# Minibinder changes against a Streptomyces RICIN domain-containing protein

The target is a RICIN domain-containing protein from Streptomyces.

Target sequence: MRVLSRVLIVVAGVALSSGHACPSVAVSQDASVLVTRTLKNLGTQGCLSDEGQDIAAVDECAAGSTRQQWDVSGPAIAQRLRNVATGQCLSDGGEGVAVMGPCGEPPHVEPASLWVGTGPEGARQFRNLVTGQCLAAIPGITVAVIGQCSDATNQQWGTAG

Starting binder sequence: QAERFFRRARRIFRRTGDPAFRRIYRDFRRYLRRHGRFDLDDPDFRPILRSFERLYRKYLRRR

Predicted structure:
Amino acid sequence: MRVLSRVLIVVAGVALSSGHACPSVAVSQDASVLVTRTLKNLGTQGCLSDEGQDIAAVDECAAGSTRQQWDVSGPAIAQRLRNVATGQCLSDGGEGVAVMGPCGEPPHVEPASLWVGTGPEGARQFRNLVTGQCLAAIPGITVAVIGQCSDATNQQWGTAG
Amino acid sequence: QAERFFRRARRIFRRTGDPAFRRIYRDFRRYLRRHGRFDLDDPDFRPILRSFERLYRKYLRRR
Repeated sequence: MRVLSRVLIVVAGVALSSGHACPSVAVSQDASVLVTRTLKNLGTQGCLSDEGQDIAAVDECAAGSTRQQWDVSGPAIAQRLRNVATGQCLSDGGEGVAVMGPCGEPPHVEPASLWVGTGPEGARQFRNLVTGQCLAAIPGITVAVIGQCSDATNQQWGTAG
Repeated sequence: QAERFFRRARRIFRRTGDPAFRRIYRDFRRYLRRHGRFDLDDPDFRPILRSFERLYRKYLRRR
């Protein structure tokens, strides 16, 4: 969007503390506007879920289940996926396993809990910041996995409500 | 060998009612039904096995 670059120029150059200016730019402080969303896998039609015991799963979508509701926050290059029911964050557990763990607090945020989100809201891909591998689902299997990134629909997640 | 893990997951679920072990047991069962055997080199199987191993280590620490 060309207008965005124009806005950036204004913001970046307007005031030293412009980054602070209107910090009151309450915009960012309205994090209370945490948009709760489901993450539906386009390949399996299942929804990402925190099932307890540090298990990240992809289950049949269930309307109203807070275990299938996620707060996606942070810039696109370093997003967190925090489960509403458990307060835990999705991480790359190594060895192709997606796990749930503590979200951590700055500056001690676990890097394996950060994701690069790309693509449109109806087909997001989440690539782990540490491993470079992508969140995926496998048909017929409910545990959530991490695998080599590709264009496959089992690595695409609908985030729009 | 993988069948031993499958039976262990089933046994722990039956003993404890733990939903996490129920899930892993079901994933083992669905995989076996679909593929006819447990293939340790199959990237579609390995996550089930690793998830069981993580759960089992936690379970042993609780005992």

Every structure and effect described here comes from computer prediction rather than measurement.

## Trial 1: Arg23 to Pro and Ile48 to Pro

The starting design is the first template. Its Arg23, in helix 2, forms salt bridges with target Glu51 and Asp59, hydrogen bonds to target Thr142 and rests against target Ala57. Ile48, in helix 3, contacts target Ile141. With both changed to proline, predicted binding is weaker, and the template stays. No reliable pose emerges. Proline cannot form salt bridges and tends to disrupt helices, so either change could be responsible.

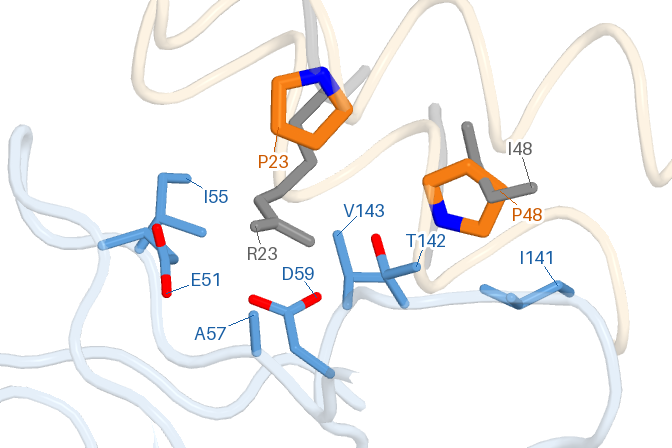
Arg23 to Pro and Ile48 to Pro, overlaid on the template's pose near target Glu51, Asp59 and Ile141, with old side chains gray, new ones orange and target residues blue. These views use one predicted model apiece and draw its polar contacts as dashes; the text counts only contacts that most of the models share.

## Trial 2: Ser51 to Glu

The binder's Ser51, in helix 3, only grazes target Val97 and Val143. Glutamate here is expected to hurt and is dropped. The binder's placement becomes uncertain, plausibly because a longer, charged side chain fits poorly between hydrophobic valines.

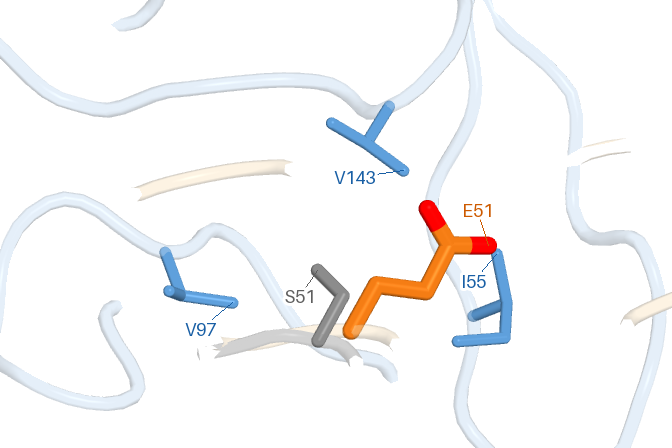
Ser51 to Glu, overlaid on the template's pose beside target Ile55, Val97 and Val143.

## Trial 3: Arg50 to Ala

Arg50, in helix 3, lies against target Glu95 and Val97 and forms a salt bridge with the glutamate. The alanine variant comes out ahead in the prediction and becomes the template.

Ala50 touches both residues without the salt bridge. The binder's Pro47 gains contact with target Gly96 and Val97, and its Asp18 now hydrogen bonds to target Gln53. A small, helix-favoring residue may let the binder settle more snugly, outweighing the lost charge pair.

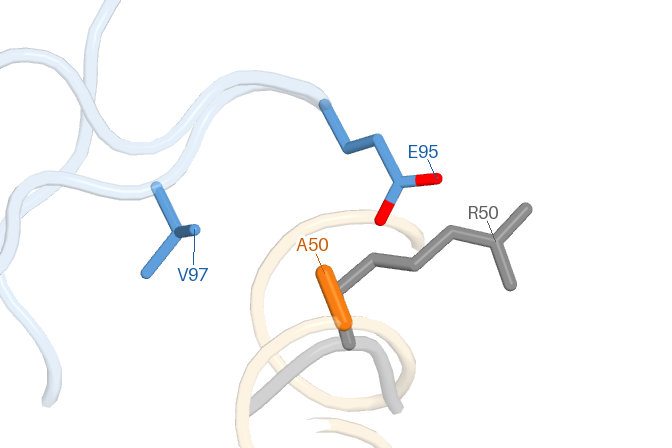
Arg50 to Ala, with target Glu95 and Val97.

## Trial 4: Ala20 to Gln and Arg23 to Thr

Ala20, in helix 2, sits against target Gln53, while Arg23 pairs with target Glu51 and Asp59. The predicted effect of changing both is strongly negative, so neither change is kept. There is no dependable pose to inspect. Losing the salt bridges is a likely cause, though glutamine could also crowd position 20.

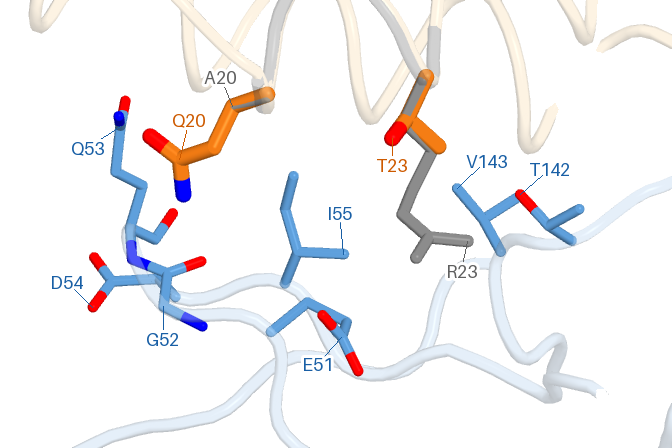
Ala20 to Gln and Arg23 to Thr, overlaid on the template's pose near target Glu51, Gln53 and Thr142.

## Trial 5: Asp27 to Gln and Leu55 to Phe

Asp27, in helix 2, hydrogen bonds to the backbone of target Thr142 and Val143 and to the threonine's side chain, and also touches target Ile141. Leu55, in helix 3, contacts target Gln53 and Ile55. Predicted binding is much weaker with this pair, which is discarded. The pose is unresolved. Glutamine may misplace the hydrogen bonds or phenylalanine may be too bulky, and the trial cannot separate the two.

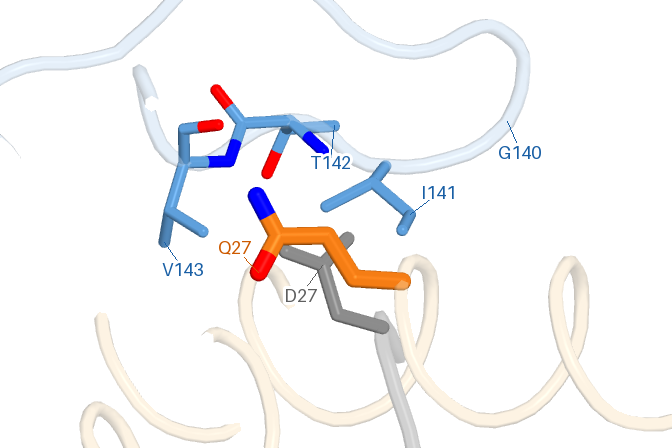
Asp27 to Gln, overlaid on the template's pose beside target Ile141, Thr142 and Val143.

## Trial 6: Ala20 to Thr

Here Ala20, which touches target Gln53, changes alone. The variant falls far behind in the prediction, leaving the template as it is. No convincing pose is found. Threonine branches right next to the backbone, which may be awkward both for the helix and for the nearby target surface.

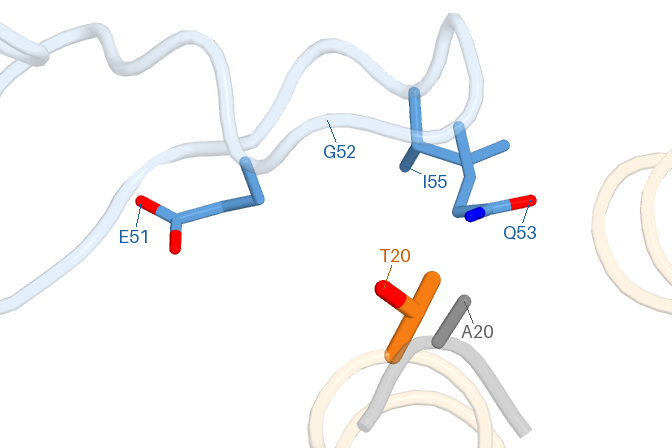
Ala20 to Thr, with target Glu51, Gly52, Gln53 and Ile55.

## Trial 7: Ile24 to Val and Asp44 to Met

Ile24, in helix 2, brushes target Val143, and Asp44, in a binder loop, rests on target Ile138. Predicted binding is essentially unchanged, and the template is retained. Val24 makes no consistent target contact, while Met44 touches the same isoleucine as before. Both positions seem tolerant, unless the two effects cancel.

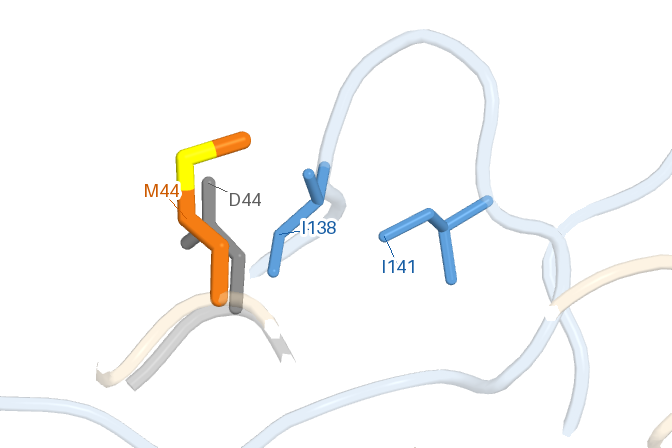
Asp44 to Met, with target Ile138 and Ile141.

## Trial 8: Arg23 to His and Lys58 to Glu

Both original residues make salt bridges: Arg23 with target Glu51 and Asp59, and Lys58, in helix 3, with target Asp54. Replacing them is expected to hurt badly, and the pair is rejected. The complex has no trustworthy pose. Histidine is usually neutral and glutamate is negative, so the binder probably loses attraction at one acidic patch and meets repulsion at the other.

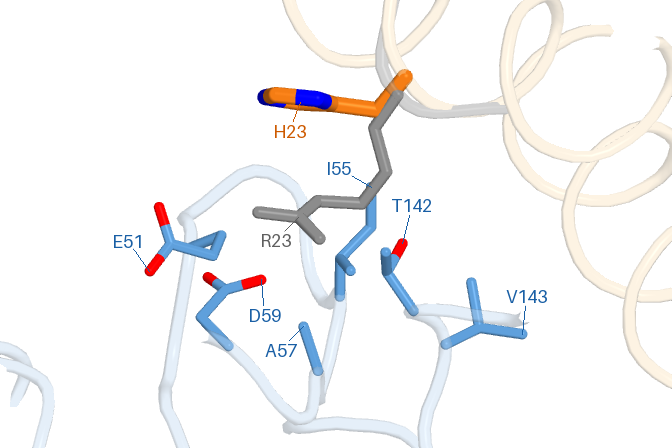
Arg23 to His, overlaid on the template's pose near target Glu51, Asp59 and Thr142.

## Trial 9: Arg23 to His

This time Arg23, the partner of target Glu51, Asp59, Ala57 and Thr142, changes while Lys58 remains. The predicted effect is negative, so arginine stays.

His23 touches and hydrogen bonds to target Glu51 but loses the other partners, probably for lack of length and charge. The binder's Ser51 picks up contact with target Val143. The setback is smaller than in trial 8, suggesting that Glu58 carries a cost of its own.

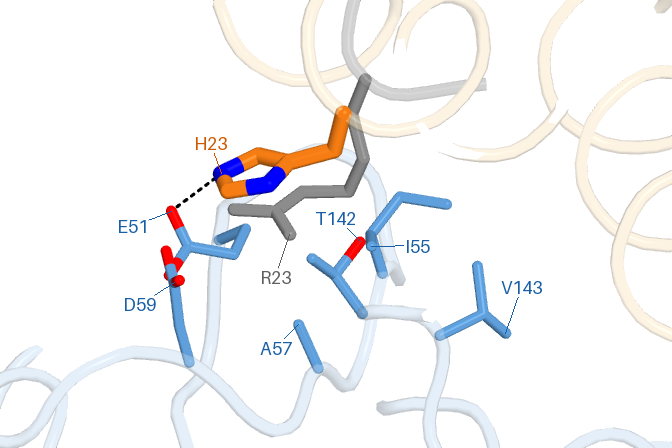
Arg23 to His, with target Glu51, Ala57, Asp59 and Thr142.

## Trial 10: Asp27 to Glu

Asp27 hydrogen bonds to the target loop at Thr142 and Val143, and glutamate has the same charge with one more methylene. Predicted binding is far weaker, and the change is dropped. No pose can be assigned with confidence. Since charge is conserved, geometry is the likely issue: backbone partners have little freedom to accommodate a longer side chain. That could apply to Gln27 in trial 5 too.

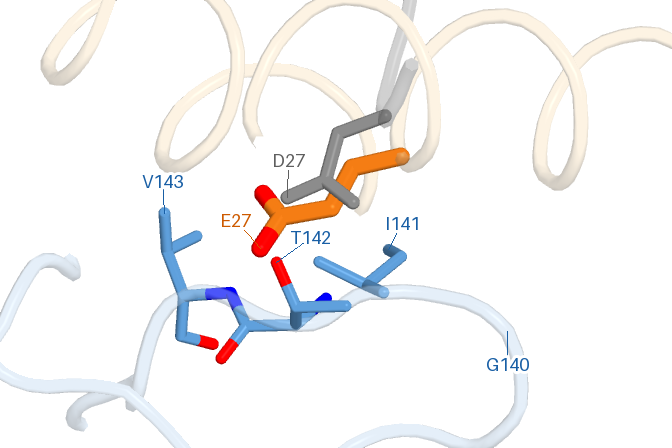
Asp27 to Glu, overlaid on the template's pose beside target Ile141, Thr142 and Val143.

## Trial 11: Arg30 to Met

Arg30, in helix 2, makes only glancing contact with target Gly140 and Thr142. Methionine comes out well behind in the prediction and is not adopted. The variant lacks a reliable pose, and the arginine's light contacts do not explain so large an effect.

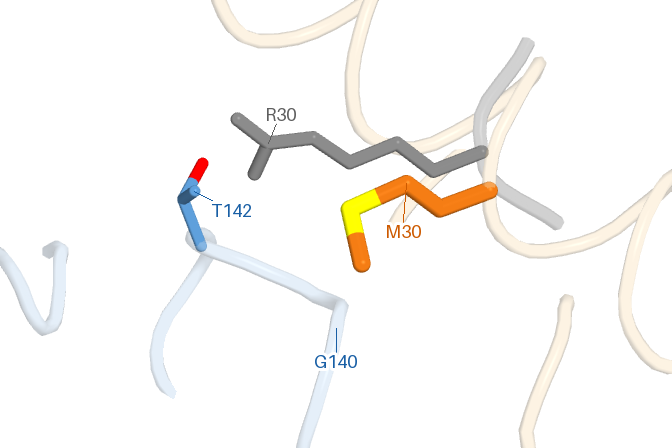
Arg30 to Met, overlaid on the template's pose near target Gly140 and Thr142.

## Trial 12: Lys58 to Arg

Lys58 forms a salt bridge with target Asp54. With arginine in its place, predicted binding is stronger, and this becomes the template. Arg58 keeps the salt bridge, lies against target Gln53 and hydrogen bonds to that residue's backbone. Its broad guanidinium group can apparently serve both neighbors in this loop at once.

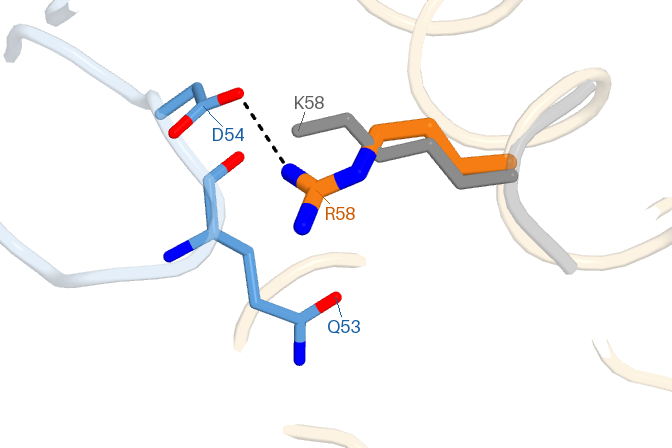
Lys58 to Arg, with target Gln53 and Asp54.

## Trial 13: Ala20 to Arg

Ala20 still rests against target Gln53. Arginine at this position is expected to hurt considerably, so the template stands. Arg20 touches the same glutamine but adds no salt bridge. Meanwhile, the binder's Asp18 loses its hydrogen bond to target Gln53, and Ala50 loses contact with target Val97. The long side chain may be nudging the binder out of position.

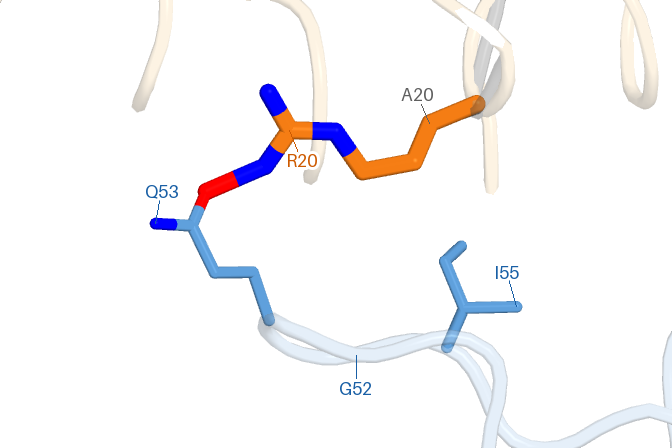
Ala20 to Arg, with target Gly52, Gln53 and Ile55.

## Trial 14: Ala20 to Tyr and Ala50 to Leu

In the template, Ala20 touches target Gln53 and Ala50 touches target Val97. Enlarging both has a large negative predicted effect, and neither change carries forward.

Tyr20 contacts target Glu51 and Gln53 and hydrogen bonds to the glutamate's backbone, while Leu50 meets target Glu95 and Val97. However, the binder loses the links from Asp18 to target Gln53 and from Pro47 to target Gly96. Both appeared when position 50 shrank, so bulk at either site may undo that fit.

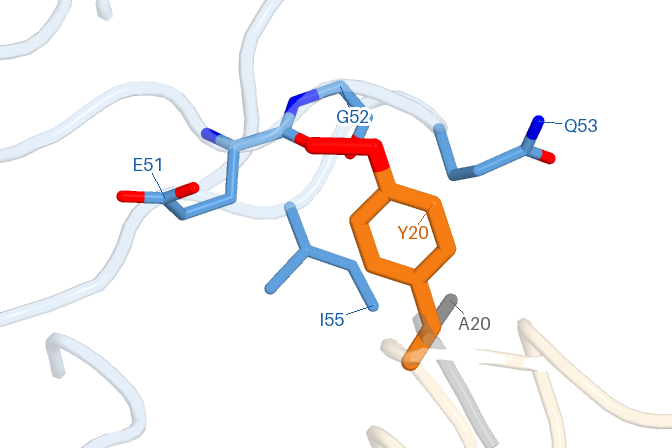
Ala20 to Tyr, with target Glu51, Gly52, Gln53 and Ile55.

## Trial 15: Gln1 to Asp and Ala20 to Asn

Gln1, at the binder's N-terminus, has no lasting target contact, and Ala20 sits against target Gln53. This pair is expected to help, and it goes into the template.

Asp1 likewise makes no steady contact. Asn20 hydrogen bonds to the backbone of target Glu51 and Gly52 and touches target Ile55, which the binder's Leu55 no longer does. A short amide may reach this backbone without the branching of threonine or the length of glutamine, arginine and tyrosine. That makes Asn20 the likelier contributor, though it is not tested alone.

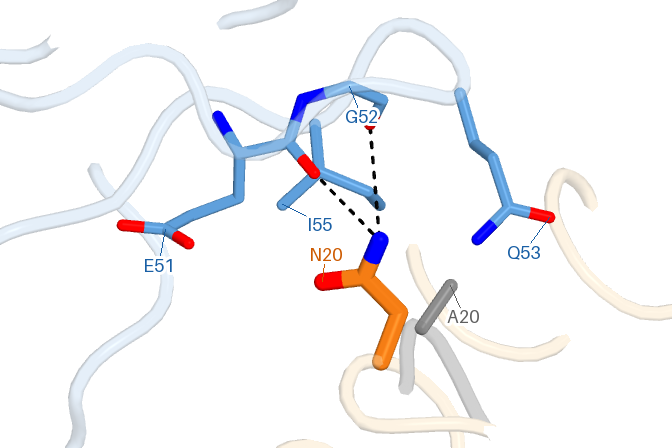
Ala20 to Asn, with target Glu51, Gly52, Gln53 and Ile55.

## Trial 16: Ile12 to Met and Asp18 to Asn

Ile12, in helix 1, has no regular contact with the target. Asp18, in the loop before helix 2, hydrogen bonds to target Gln53. The variant comes out ahead in the prediction and takes over as the template.

Met12 also lacks steady contact. Asn18 preserves the hydrogen bond, and the binder's Asn20 gains one to the same glutamine. A neutral amide may suit this acidic part of the target better than a carboxylate, but an indirect contribution from Met12 remains possible.

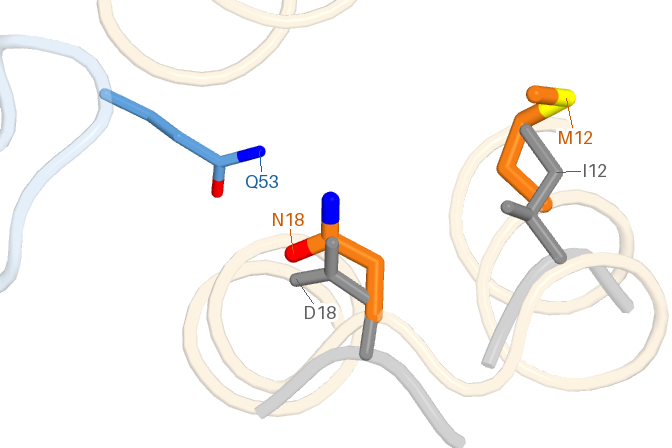
Asp18 to Asn and Ile12 to Met, with target Gln53.

## Trial 17: Asn18 to Tyr

Asn18 is hydrogen bonded to target Gln53. Tyrosine makes predicted binding much weaker, so asparagine is kept. The resulting pose is too uncertain to read. Aspartate and asparagine both make this bond at short reach, and a large aromatic ring probably cannot reproduce that geometry.

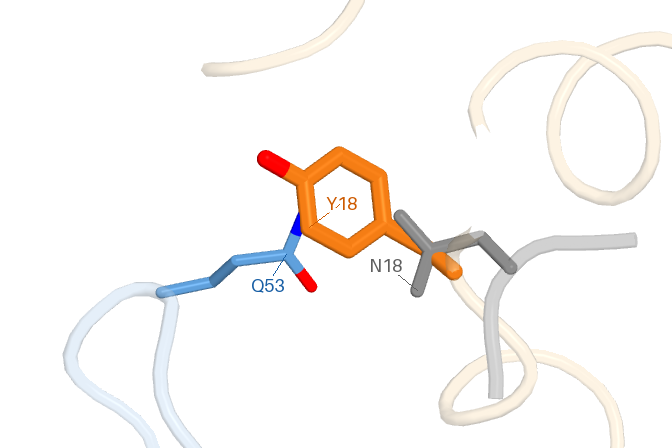
Asn18 to Tyr, overlaid on the template's pose beside target Gln53.

## Trial 18: Pro47 to Ala and Ser51 to Ala

Pro47, in helix 3, nestles against target Gly96, Val97 and Val145. Ser51 lightly touches target Ile55, Val97 and Val143. The double alanine variant lands far behind in the prediction and is set aside.

Ala47 retains only target Val145, and Ala51 rests on target Val143. Some packing appears elsewhere, but the binder's Asn18 loses its hydrogen bond to target Gln53, and Asn20 loses its bonds to the target backbone. These distant losses suggest that the binder shifts, with either change a possible cause.

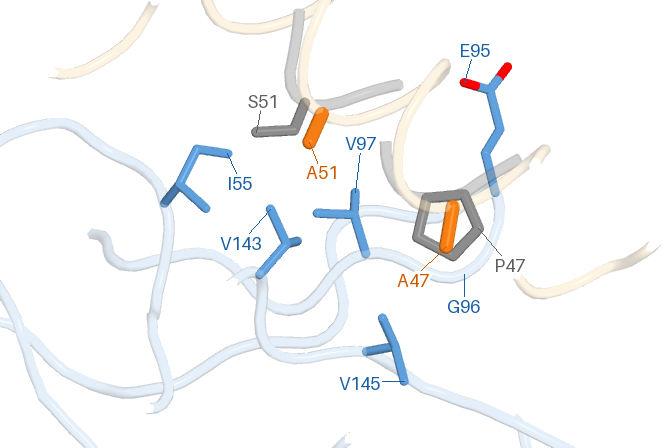
Pro47 to Ala and Ser51 to Ala, with target Gly96, Val97, Val143 and Val145.

## Trial 19: Arg23 to Ala

Arg23 continues to link target Glu51, Asp59 and Thr142 while lying against target Ala57. The predicted effect of alanine is sharply negative, and the template is unchanged. No credible pose remains. Together with the histidine result, this suggests that the site needs both reach and positive charge.

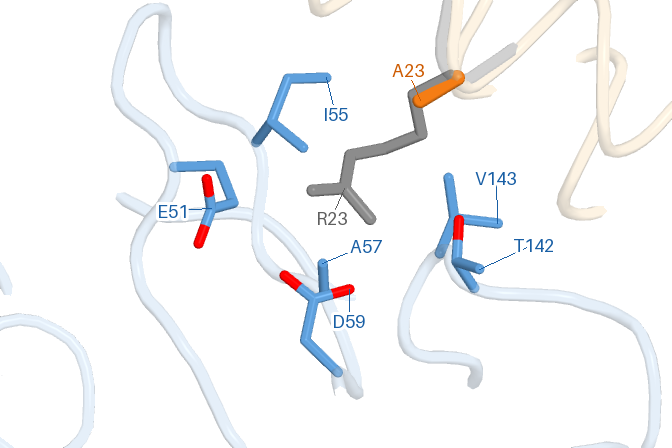
Arg23 to Ala, overlaid on the template's pose near target Glu51, Asp59 and Thr142.

## What this target wants from a binder

The best design overall is the template from trial 16, carrying Asp1, Met12, Asn18, Asn20, Ala50 and Arg58. Its predicted binding is much stronger than the starting design's, and its interface is modelled with confidence.

Final binder sequence: DAERFFRRARRMFRRTGNPNFRRIYRDFRRYLRRHGRFDLDDPDFRPILASFERLYRRYLRRR

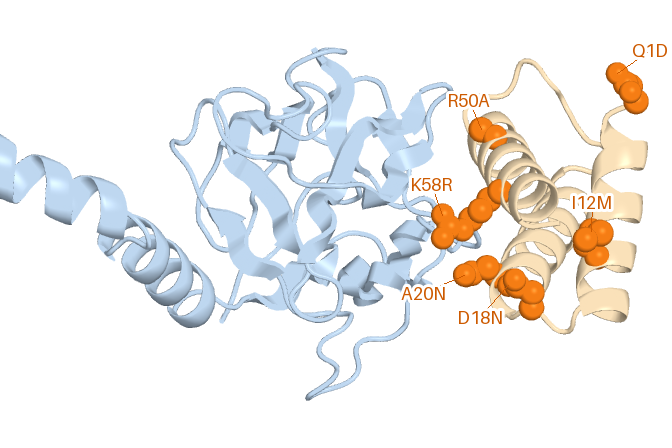
The final complex, with the target pale blue, the binder pale orange and side chains that differ from the start shown as orange spheres.

The predictions favor long, positive side chains at the target's acidic patches: Arg23 for target Glu51 and Asp59, and Arg58 for target Asp54. They favor short polar groups for close hydrogen bonding: Asp27 for target Thr142 and Val143, Asn20 for the backbone of target Glu51 and Gly52, and Asn18 for target Gln53. The evidence for each asparagine comes from paired changes.

Along the target's valine-rich surface, the preferred binder residues are compact: Pro47, Ala50 and Ser51, with Ile48 alongside on target Ile141. Arg30 is also worth keeping, despite its modest contact with target Gly140.

The predictions argue against shortening or neutralizing Arg23, lengthening Asp27, placing glutamate at binder position 51 or 58, and putting bulky residues at 18 or 20, or threonine at 20. A salt bridge is not automatically worth preserving, as Arg50 shows, so judge each side chain by how the whole interface fits around it.